A histidine sits beside a proline on a loop of the phosphotransferase system IIA component from Vibrionales, in a site that also takes in several strands and helical residues. The binder facing this site is an antibody Fv, and numbering runs sequentially along each chain shown.

Target: MVIQFSGGKIIVTPHEVVVRLGHDNRVTLQAQAEAITLMGKGANVMIANGSESKWSVKLDDEEQLSAIAQTLGCDLL

Starting design: VH: QVQLVQSGAEVKKPGASVKVSCKASGYAFTEFMMHWVRQAPGQGLEWMGRIIVRNAVTKYAPRLQDRVTMTRDTSTSTVYMELSSLRSEDTAVYYCARGEDRRGTPFSVWGQGTTVTVSS VL: DVVMTQSPLSLPVTLGQPASISCKSSQSVLTEVFGNQLNWFQQRPGQSPRRLIYKGSNRDSGVPDRFSGSGSGTDFTLKISRVEAEDVGVYYCMQVLEWPYTFGQGTRLEIK

The two are predicted to dock like this:
Amino acid sequence: MVIQFSGGKIIVTPHEVVVRLGHDNRVTLQAQAEAITLMGKGANVMIANGSESKWSVKLDDEEQLSAIAQTLGCDLL
Amino acid sequence: QVQLVQSGAEVKKPGASVKVSCKASGYAFTEFMMHWVRQAPGQGLEWMGRIIVRNAVTKYAPRLQDRVTMTRDTSTSTVYMELSSLRSEDTAVYYCARGEDRRGTPFSVWGQGTTVTVSS
Amino acid sequence: DVVMTQSPLSLPVTLGQPASISCKSSQSVLTEVFGNQLNWFQQRPGQSPRRLIYKGSNRDSGVPDRFSGSGSGTDFTLKISRVEAEDVGVYYCMQVLEWPYTFGQGTRLEIK
Repeated sequence: MVIQFSGGKIIVTPHEVVVRLGHDNRVTLQAQAEAITLMGKGANVMIANGSESKWSVKLDDEEQLSAIAQTLGCDLL
Repeated sequence: QVQLVQSGAEVKKPGASVKVSCKASGYAFTEFMMHWVRQAPGQGLEWMGRIIVRNAVTKYAPRLQDRVTMTRDTSTSTVYMELSSLRSEDTAVYYCARGEDRRGTPFSVWGQGTTVTVSS
Repeated sequence: DVVMTQSPLSLPVTLGQPASISCKSSQSVLTEVFGNQLNWFQQRPGQSPRRLIYKGSNRDSGVPDRFSGSGSGTDFTLKISRVEAEDVGVYYCMQVLEWPYTFGQGTRLEIK
């Protein structure tokens, strides 16, 4: 699944996430599905807390978060 | 040596439940998902679901969602799959398989299989 | 659900000859960045499945180089350049693009 948002795009599989940030995709963030936390209810944040890197990305709306949650097979908090 | 060792064969009557265990060794147990796959006699493979070991979050195949439960015990490095309301068509070999590693490549390691026979 | 269709379902082969197994998906399994979400497995008689190929074309550690995977998107092929007696078994493709994960029907390889 590919999700376009105001900060760039997110590529999601059942087991992995990549976020490409910026106009020309100069910044790439990656995480395994088990490292992801999705915070809805106005926060609209995807948090990655992996063993090698930690990051967070704010999305535009809860619909984008819900699509990521369904693709990963994880909860939207 | 990465290894998945499953519990022994089971014989059950229709309507009963079965709980199959899968003990992992040789890797960081909580850093991977665990999948379950079954194979009816003479048939192909069917994915049943998976558990994220770190937080116990599950995803089940829609056909089994109402009857399957996956759990884990991090102190024993063991994953469990329980299937309830057994039917004769649930007769199969049940496999655990290690999920995605850091390279995003699932199903690299499989358990030896557990035969579950459902007969009246 | 993504439907995986293998052909042939039965493949008798003479020892030392090549074998080719087709796998077609009902939708593309190619992803941007992560490649083809397609695995190949071998199941020898009485054994657990063993992964041979991941992401369409990458051979797993310890898999003989006579095994190769090719294709992209919806059409994939597993090839064995020279079949050996130990290659007898059933071969499955599997998509890992979306839930639920699904397998092809299997291709039974036999020595004739």

All structures and outcomes here are computed rather than measured, with each edit judged by how favorable the modelled interface appears.

At the start, light Q37 hydrogen bonds to that histidine, target H15, while light W99 and Y101 rest against target P14. Light E32, V33 and F34 cover the strands around target I11, and the heavy chain reaches target A33, E34, E52, L72 and G73.

## Mutant 1: heavy 102 and light 37

Pairing R to N at heavy position 102 with Q to S at light position 37 is predicted to impair binding severely. Heavy R102 forms a salt bridge with target E52, and light Q37 bonds to target H15. Removing the charge and shortening the glutamine could cost both interactions, but the mutant cannot be placed reliably on the target, and neither edit is isolated. The starting design stays.

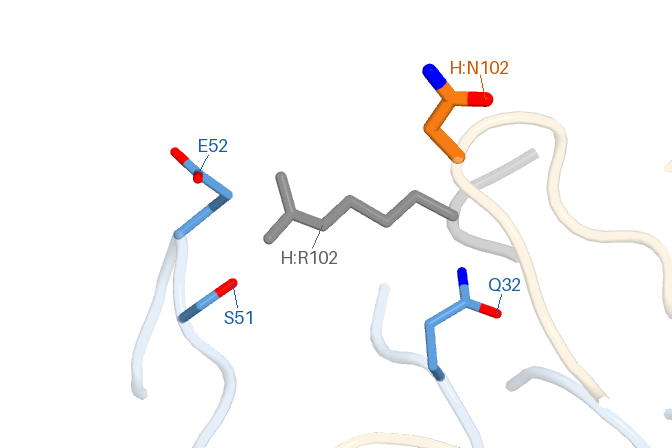
R to N at heavy position 102, with the old side chain in gray, the new one in orange, and target Q32, S51 and E52 in blue. Each close-up shows one of several predicted models, with close polar atoms joined by dashes; a bond that most other predictions lack is treated as absent in the text.

## Mutant 2: heavy 104

G to L at heavy position 104 is predicted to be neutral. The glycine only grazes target H15, E16 and Q32, whereas leucine lies against E16. Heavy M33 gains a backbone hydrogen bond to target E34 and light Q37 meets target T13, but heavy E100 loses its packing on target H15 and heavy R102 its salt bridge. Gains and losses may cancel, and the edit is dropped.

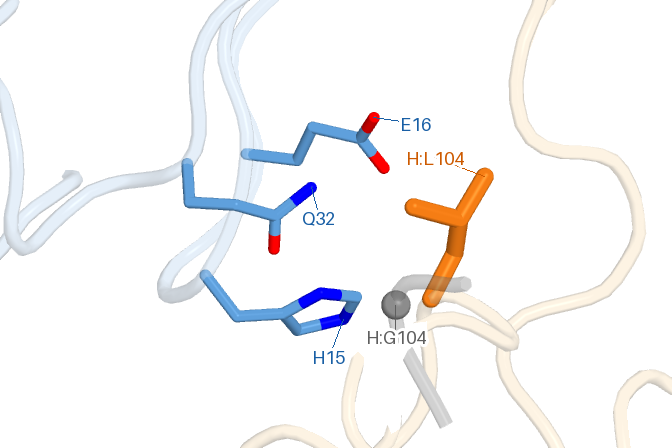
G to L at heavy position 104, with target H15, E16 and Q32.

## Mutant 3: light 32

E to Y at light position 32 is predicted to be strongly deleterious. This CDR-L1 glutamate forms salt bridges with target K9 and R20 and leans on target I11. With tyrosine, no dependable model of the complex emerges. A bulky, uncharged ring probably cannot replace a carboxylate at this basic patch, and glutamate is retained.

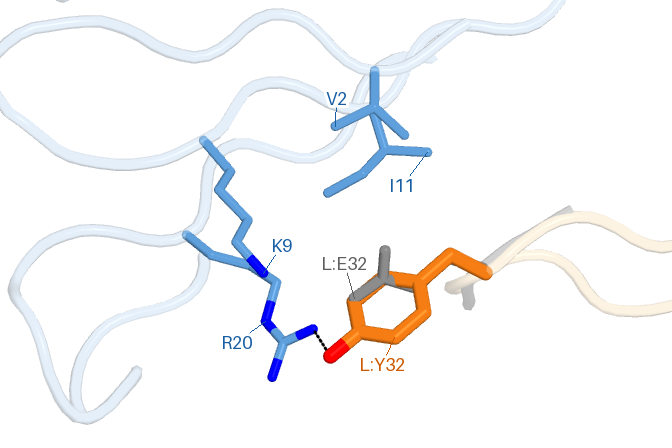
E to Y at light position 32, with target V2, K9, I11 and R20.

## Mutant 4: light 101

Changing Y to H at light position 101 is predicted to improve binding. The CDR-L3 tyrosine packs against target P14; histidine preserves that contact and also packs against and hydrogen bonds to target H15. The smaller ring, whose nitrogens can donate or accept hydrogen bonds, appears to suit this loop better. Elsewhere, heavy V57 meets target C74 and light W99 bonds to the backbone of target L72, although light Q37 loses its bond to H15. This mutant becomes the best design so far.

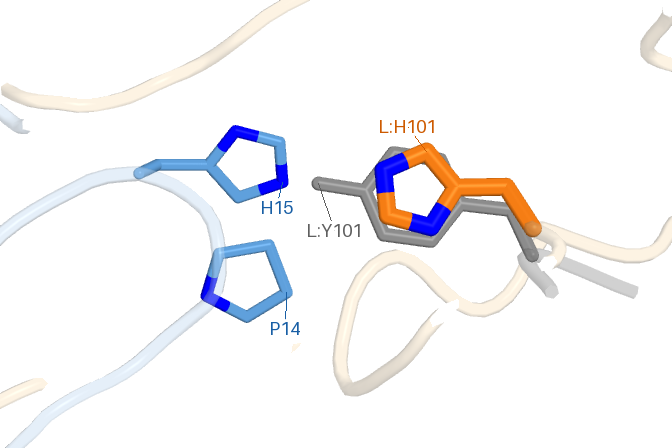
Y to H at light position 101, with target P14 and H15.

## Mutant 5: heavy 103

R to Y at heavy position 103 is predicted to leave binding essentially unchanged. Arginine and tyrosine alike only brush target E16, so neither the charge nor the ring seems to find a real partner. The edit is not kept.

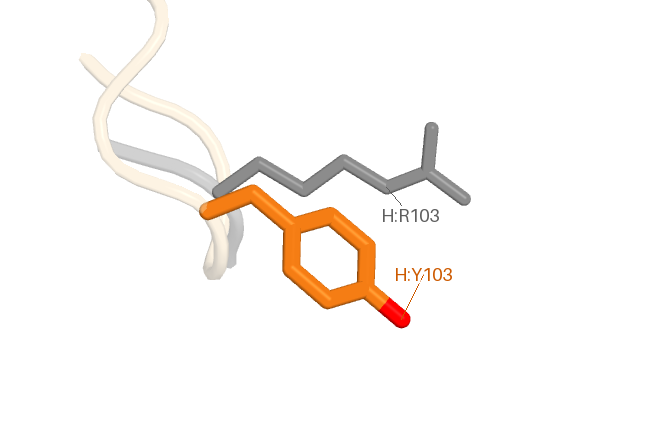
R to Y at heavy position 103, with no target residue near enough to draw.

## Mutant 6: heavy 54

For R to Y at heavy position 54, the predicted effect is neutral. The CDR-H2 arginine hydrogen bonds to the backbone of target E34 and I36, while tyrosine makes no lasting contact. Those bonds apparently add little, perhaps because water can satisfy the same groups. Arginine stays.

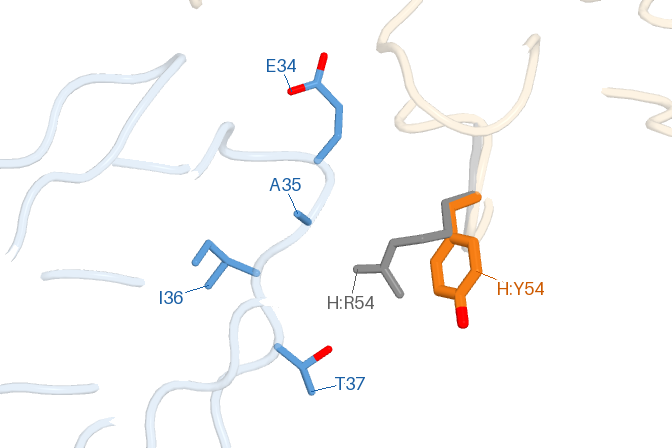
R to Y at heavy position 54, with target E34, A35, I36 and T37.

## Mutant 7: light 98

E to D at light position 98 is predicted to be neutral. Either acid makes only glancing contact with target P14, which may be why length matters little. Neighboring light W99 loses its bond to the backbone of target L72 without evident cost. The edit is set aside.

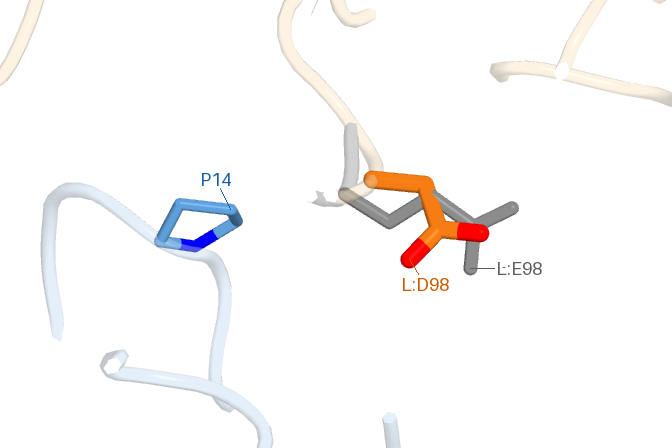
E to D at light position 98, with target P14.

## Mutant 8: light 99

W to V at light position 99 is predicted to impair binding greatly. The tryptophan spans target P14, L72 and G73 and hydrogen bonds to the backbone of target T71 and L72. The valine mutant has no well-defined position on the target. Its short side chain lacks a hydrogen-bond donor and is probably too small to join these separate segments. Tryptophan is retained.

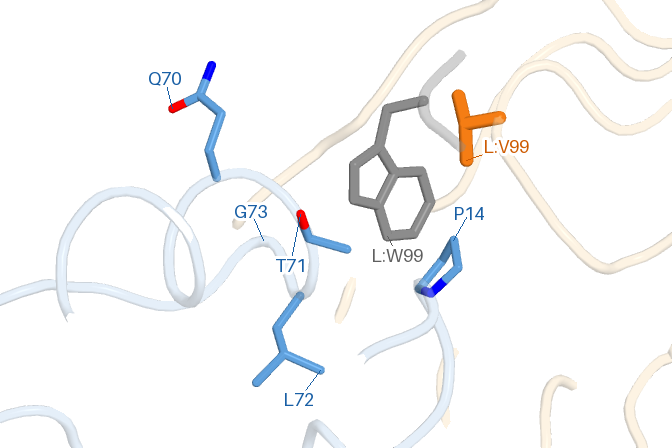
W to V at light position 99, with target P14, Q70, T71, L72 and G73.

## Mutant 9: light 31 and 101

Together, T to Y at light position 31 and H to D at light position 101 are predicted to be highly deleterious. Light T31 scarcely reaches target T13, whereas light H101 engages target P14 and H15. Aspartate may forfeit the ring's packing, or tyrosine may crowd the strand, but the modelled complex is too uncertain to tell. Neither edit is carried forward.

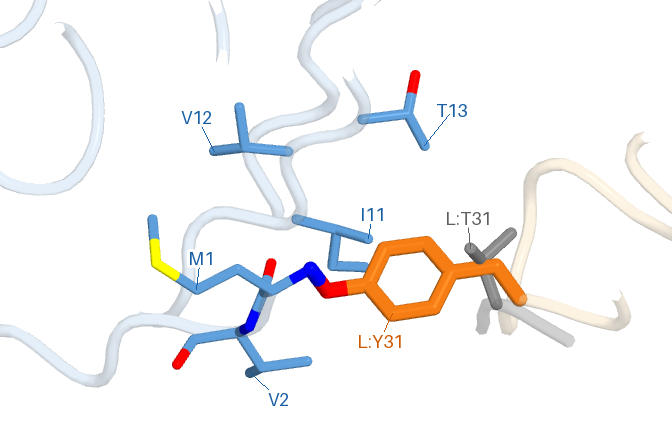
T to Y at light position 31, with target M1, V2, I11, V12 and T13.

## Mutant 10: heavy 52 and 102

I to L at heavy position 52, with R to K at heavy position 102, is predicted to make little difference. Leucine lies against target E34 as isoleucine does. In the best design so far, heavy R102 only skims target Q32 and E52, and lysine likewise skims Q32. Heavy V53 and R54 gain contacts with target E34, while heavy M33, heavy V57 and light W99 each give up a contact. These conservative edits seem merely to redistribute interactions, and neither is kept.

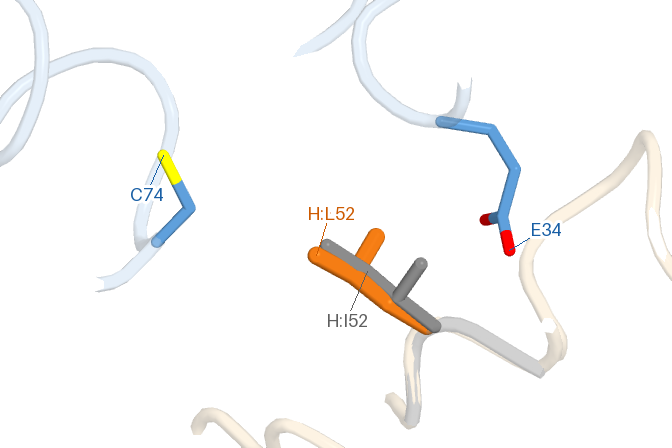
I to L at heavy position 52, with target E34 and C74.

## Mutant 11: heavy 100

E to S at heavy position 100 is predicted to be beneficial. The CDR-H3 glutamate packs against target H15 and E34, bringing its negative charge close to that of E34. Serine hydrogen bonds to H15 and makes a backbone hydrogen bond to target Q32. Relief of repulsion is a likely reason for the gain, possibly helped by the new bonds. This mutant is now the best design so far.

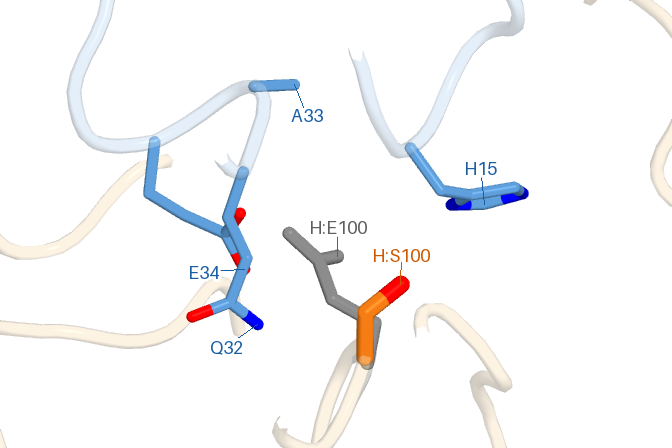
E to S at heavy position 100, with target H15, Q32, A33 and E34.

## Mutant 12: heavy 54 and light 32

Combining R to S at heavy position 54 with E to I at light position 32 is predicted to impair binding. Serine loses the arginine's bonds to the target backbone. Isoleucine packs against target V2 and I11, and light V33 gains contact with target V18, but the salt bridges to target K9 and R20 disappear. The earlier tyrosine mutants at these positions make the lost acid the likelier cause, though this pair cannot establish it. Both edits are dropped.

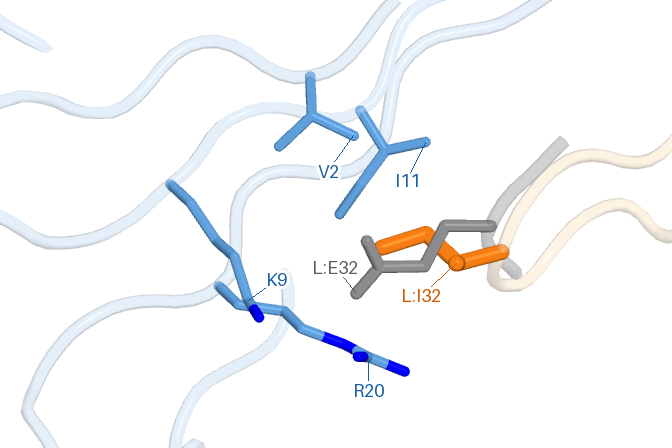
E to I at light position 32, with target V2, K9, I11 and R20.

## Mutant 13: heavy 31

Reversing a charge, E to K at heavy position 31, is predicted to be neutral. Glutamate lies at the fringe of target E34 and S51, and lysine also only grazes E34, while heavy I52 loses its packing there. The position seems too peripheral for an opposite charge to pay off, and glutamate stays.

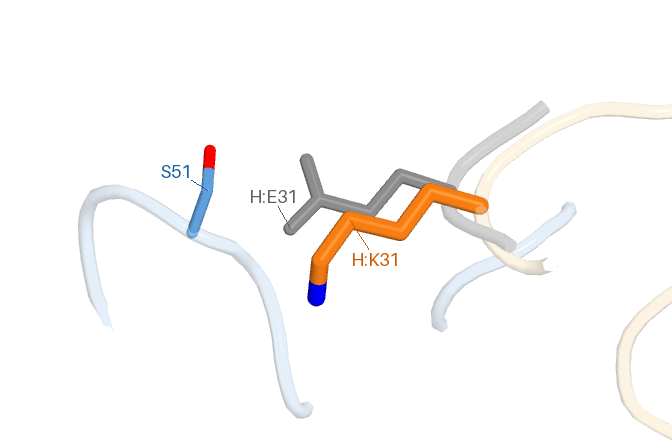
E to K at heavy position 31, with target S51.

## Mutant 14: heavy 28 and 103

A to T at heavy position 28, with R to P at heavy position 103, is predicted to improve binding. Neither residue at heavy 28 holds a contact with the target. At heavy 103, an arginine that brushes target E16 gives way to a proline resting on target Q32. Light F34 adds contact with target V12, while heavy S100 loses its bond to target H15, heavy R102 a salt bridge to target E52, and light E32 its packing on target I11. Proline may stiffen CDR-H3 in a useful shape, but its share of the gain is not isolated. Both edits enter the best design so far.

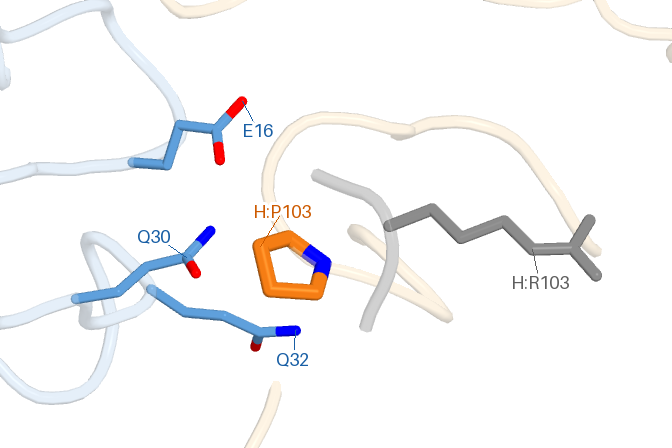
R to P at heavy position 103, with target E16, Q30 and Q32.

## Mutant 15: heavy 33 and 100

M to N at heavy position 33 and S to H at heavy position 100 are jointly predicted to be deleterious. Methionine packs against target E34 and makes a backbone hydrogen bond to it, while serine now touches the target only lightly. Both replacements pack against and bond to E34, and the histidine also meets target Q32. Light V96 gains a backbone bond to target H15, but light H101 loses its bond to H15 and light W99 its bond to target L72. The new contacts may come at the expense of the light chain's fit. Neither edit is kept.

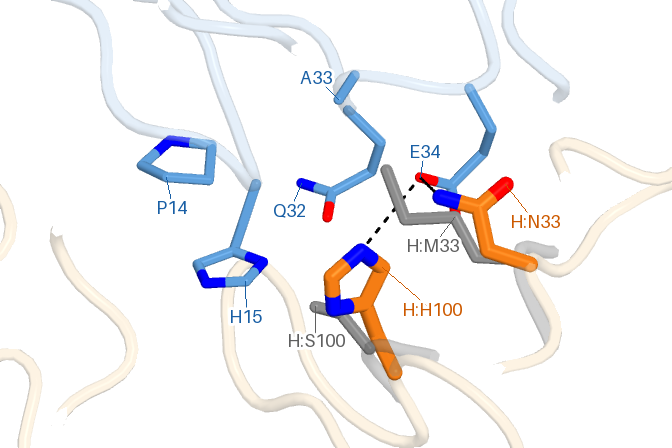
M to N at heavy position 33 and S to H at heavy position 100, with target P14, H15, Q32, A33 and E34.

## Mutant 16: heavy 54

R to W at heavy position 54 is predicted to be neutral. Tryptophan keeps a hydrogen bond to the backbone of target E34 but lacks the arginine's bond to target I36. As with tyrosine, the result suggests that little depends on these bonds. Arginine remains.

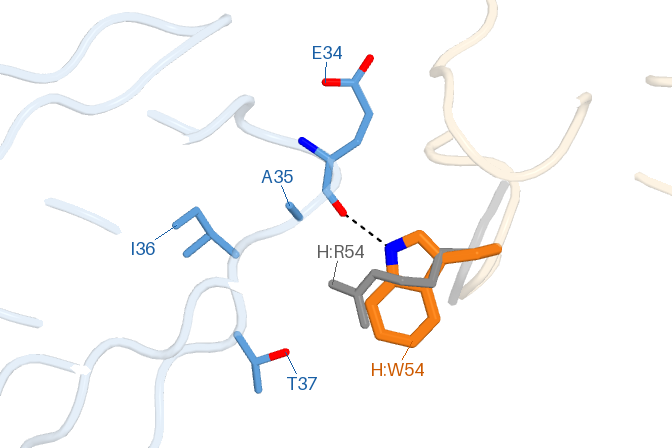
R to W at heavy position 54, with target E34, A35, I36 and T37.

## Mutant 17: heavy 58

With T to N at heavy position 58, predicted binding stays about the same. Both small polar residues barely reach target G73, so there seems little to gain or lose. The edit is not adopted.

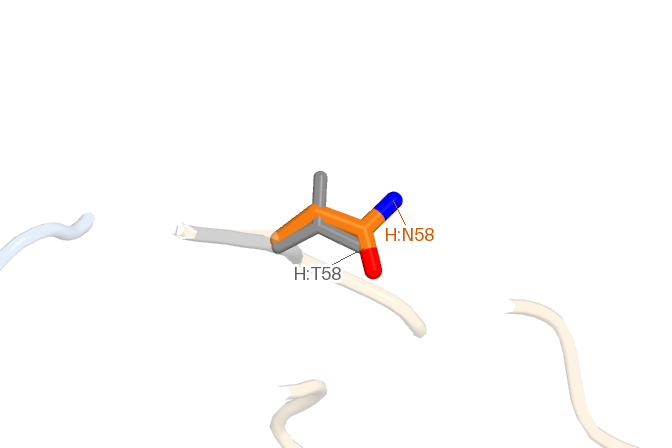
T to N at heavy position 58, with no target residue near enough to draw.

## What the target wants

The best design overall is mutant 14, which is predicted to bind far better than the start. It carries Y to H at light position 101, E to S at heavy position 100, A to T at heavy position 28 and R to P at heavy position 103.

Final design: VH: QVQLVQSGAEVKKPGASVKVSCKASGYTFTEFMMHWVRQAPGQGLEWMGRIIVRNAVTKYAPRLQDRVTMTRDTSTSTVYMELSSLRSEDTAVYYCARGSDRPGTPFSVWGQGTTVTVSS VL: DVVMTQSPLSLPVTLGQPASISCKSSQSVLTEVFGNQLNWFQQRPGQSPRRLIYKGSNRDSGVPDRFSGSGSGTDFTLKISRVEAEDVGVYYCMQVLEWPHTFGQGTRLEIK

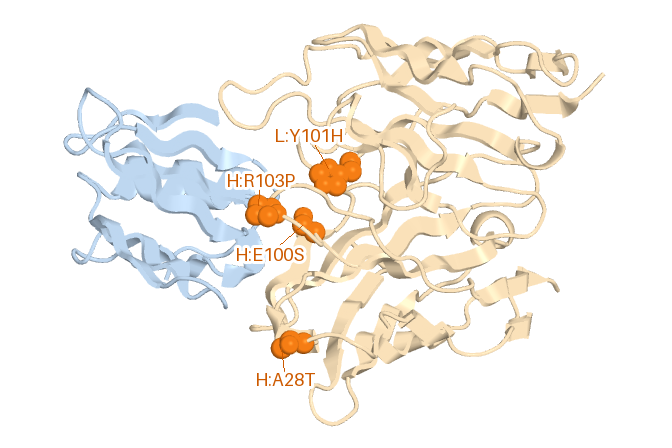
The whole final complex, with the target in pale blue, the binder in pale orange and the side chains that differ from the start as orange spheres.

The predictions favor an interface anchored by the light chain: an acid at light 32 facing target K9 and R20, a tryptophan at light 99 spanning target P14 and L72, and a histidine at light 101 engaging target P14 and H15. Light V33 and F34 add hydrophobic cover around target I11, light K55 pairs with target E16, and heavy R50 bonds to the backbone of target L72 and G73, though no mutant tests these.

On the heavy chain, the predictions favor a small, uncharged residue at 100, and proline at 103 in company with threonine at 28. Heavy 31, 54, 58 and 104 and light 98 tolerate the single edits tried, without benefit. The things to avoid are a negative charge at heavy 100 beside target E34, an uncharged replacement for the acid at light 32, a small side chain at light 99, and extra heavy-chain contacts that come with a looser fit of the light chain on the target's histidine loop.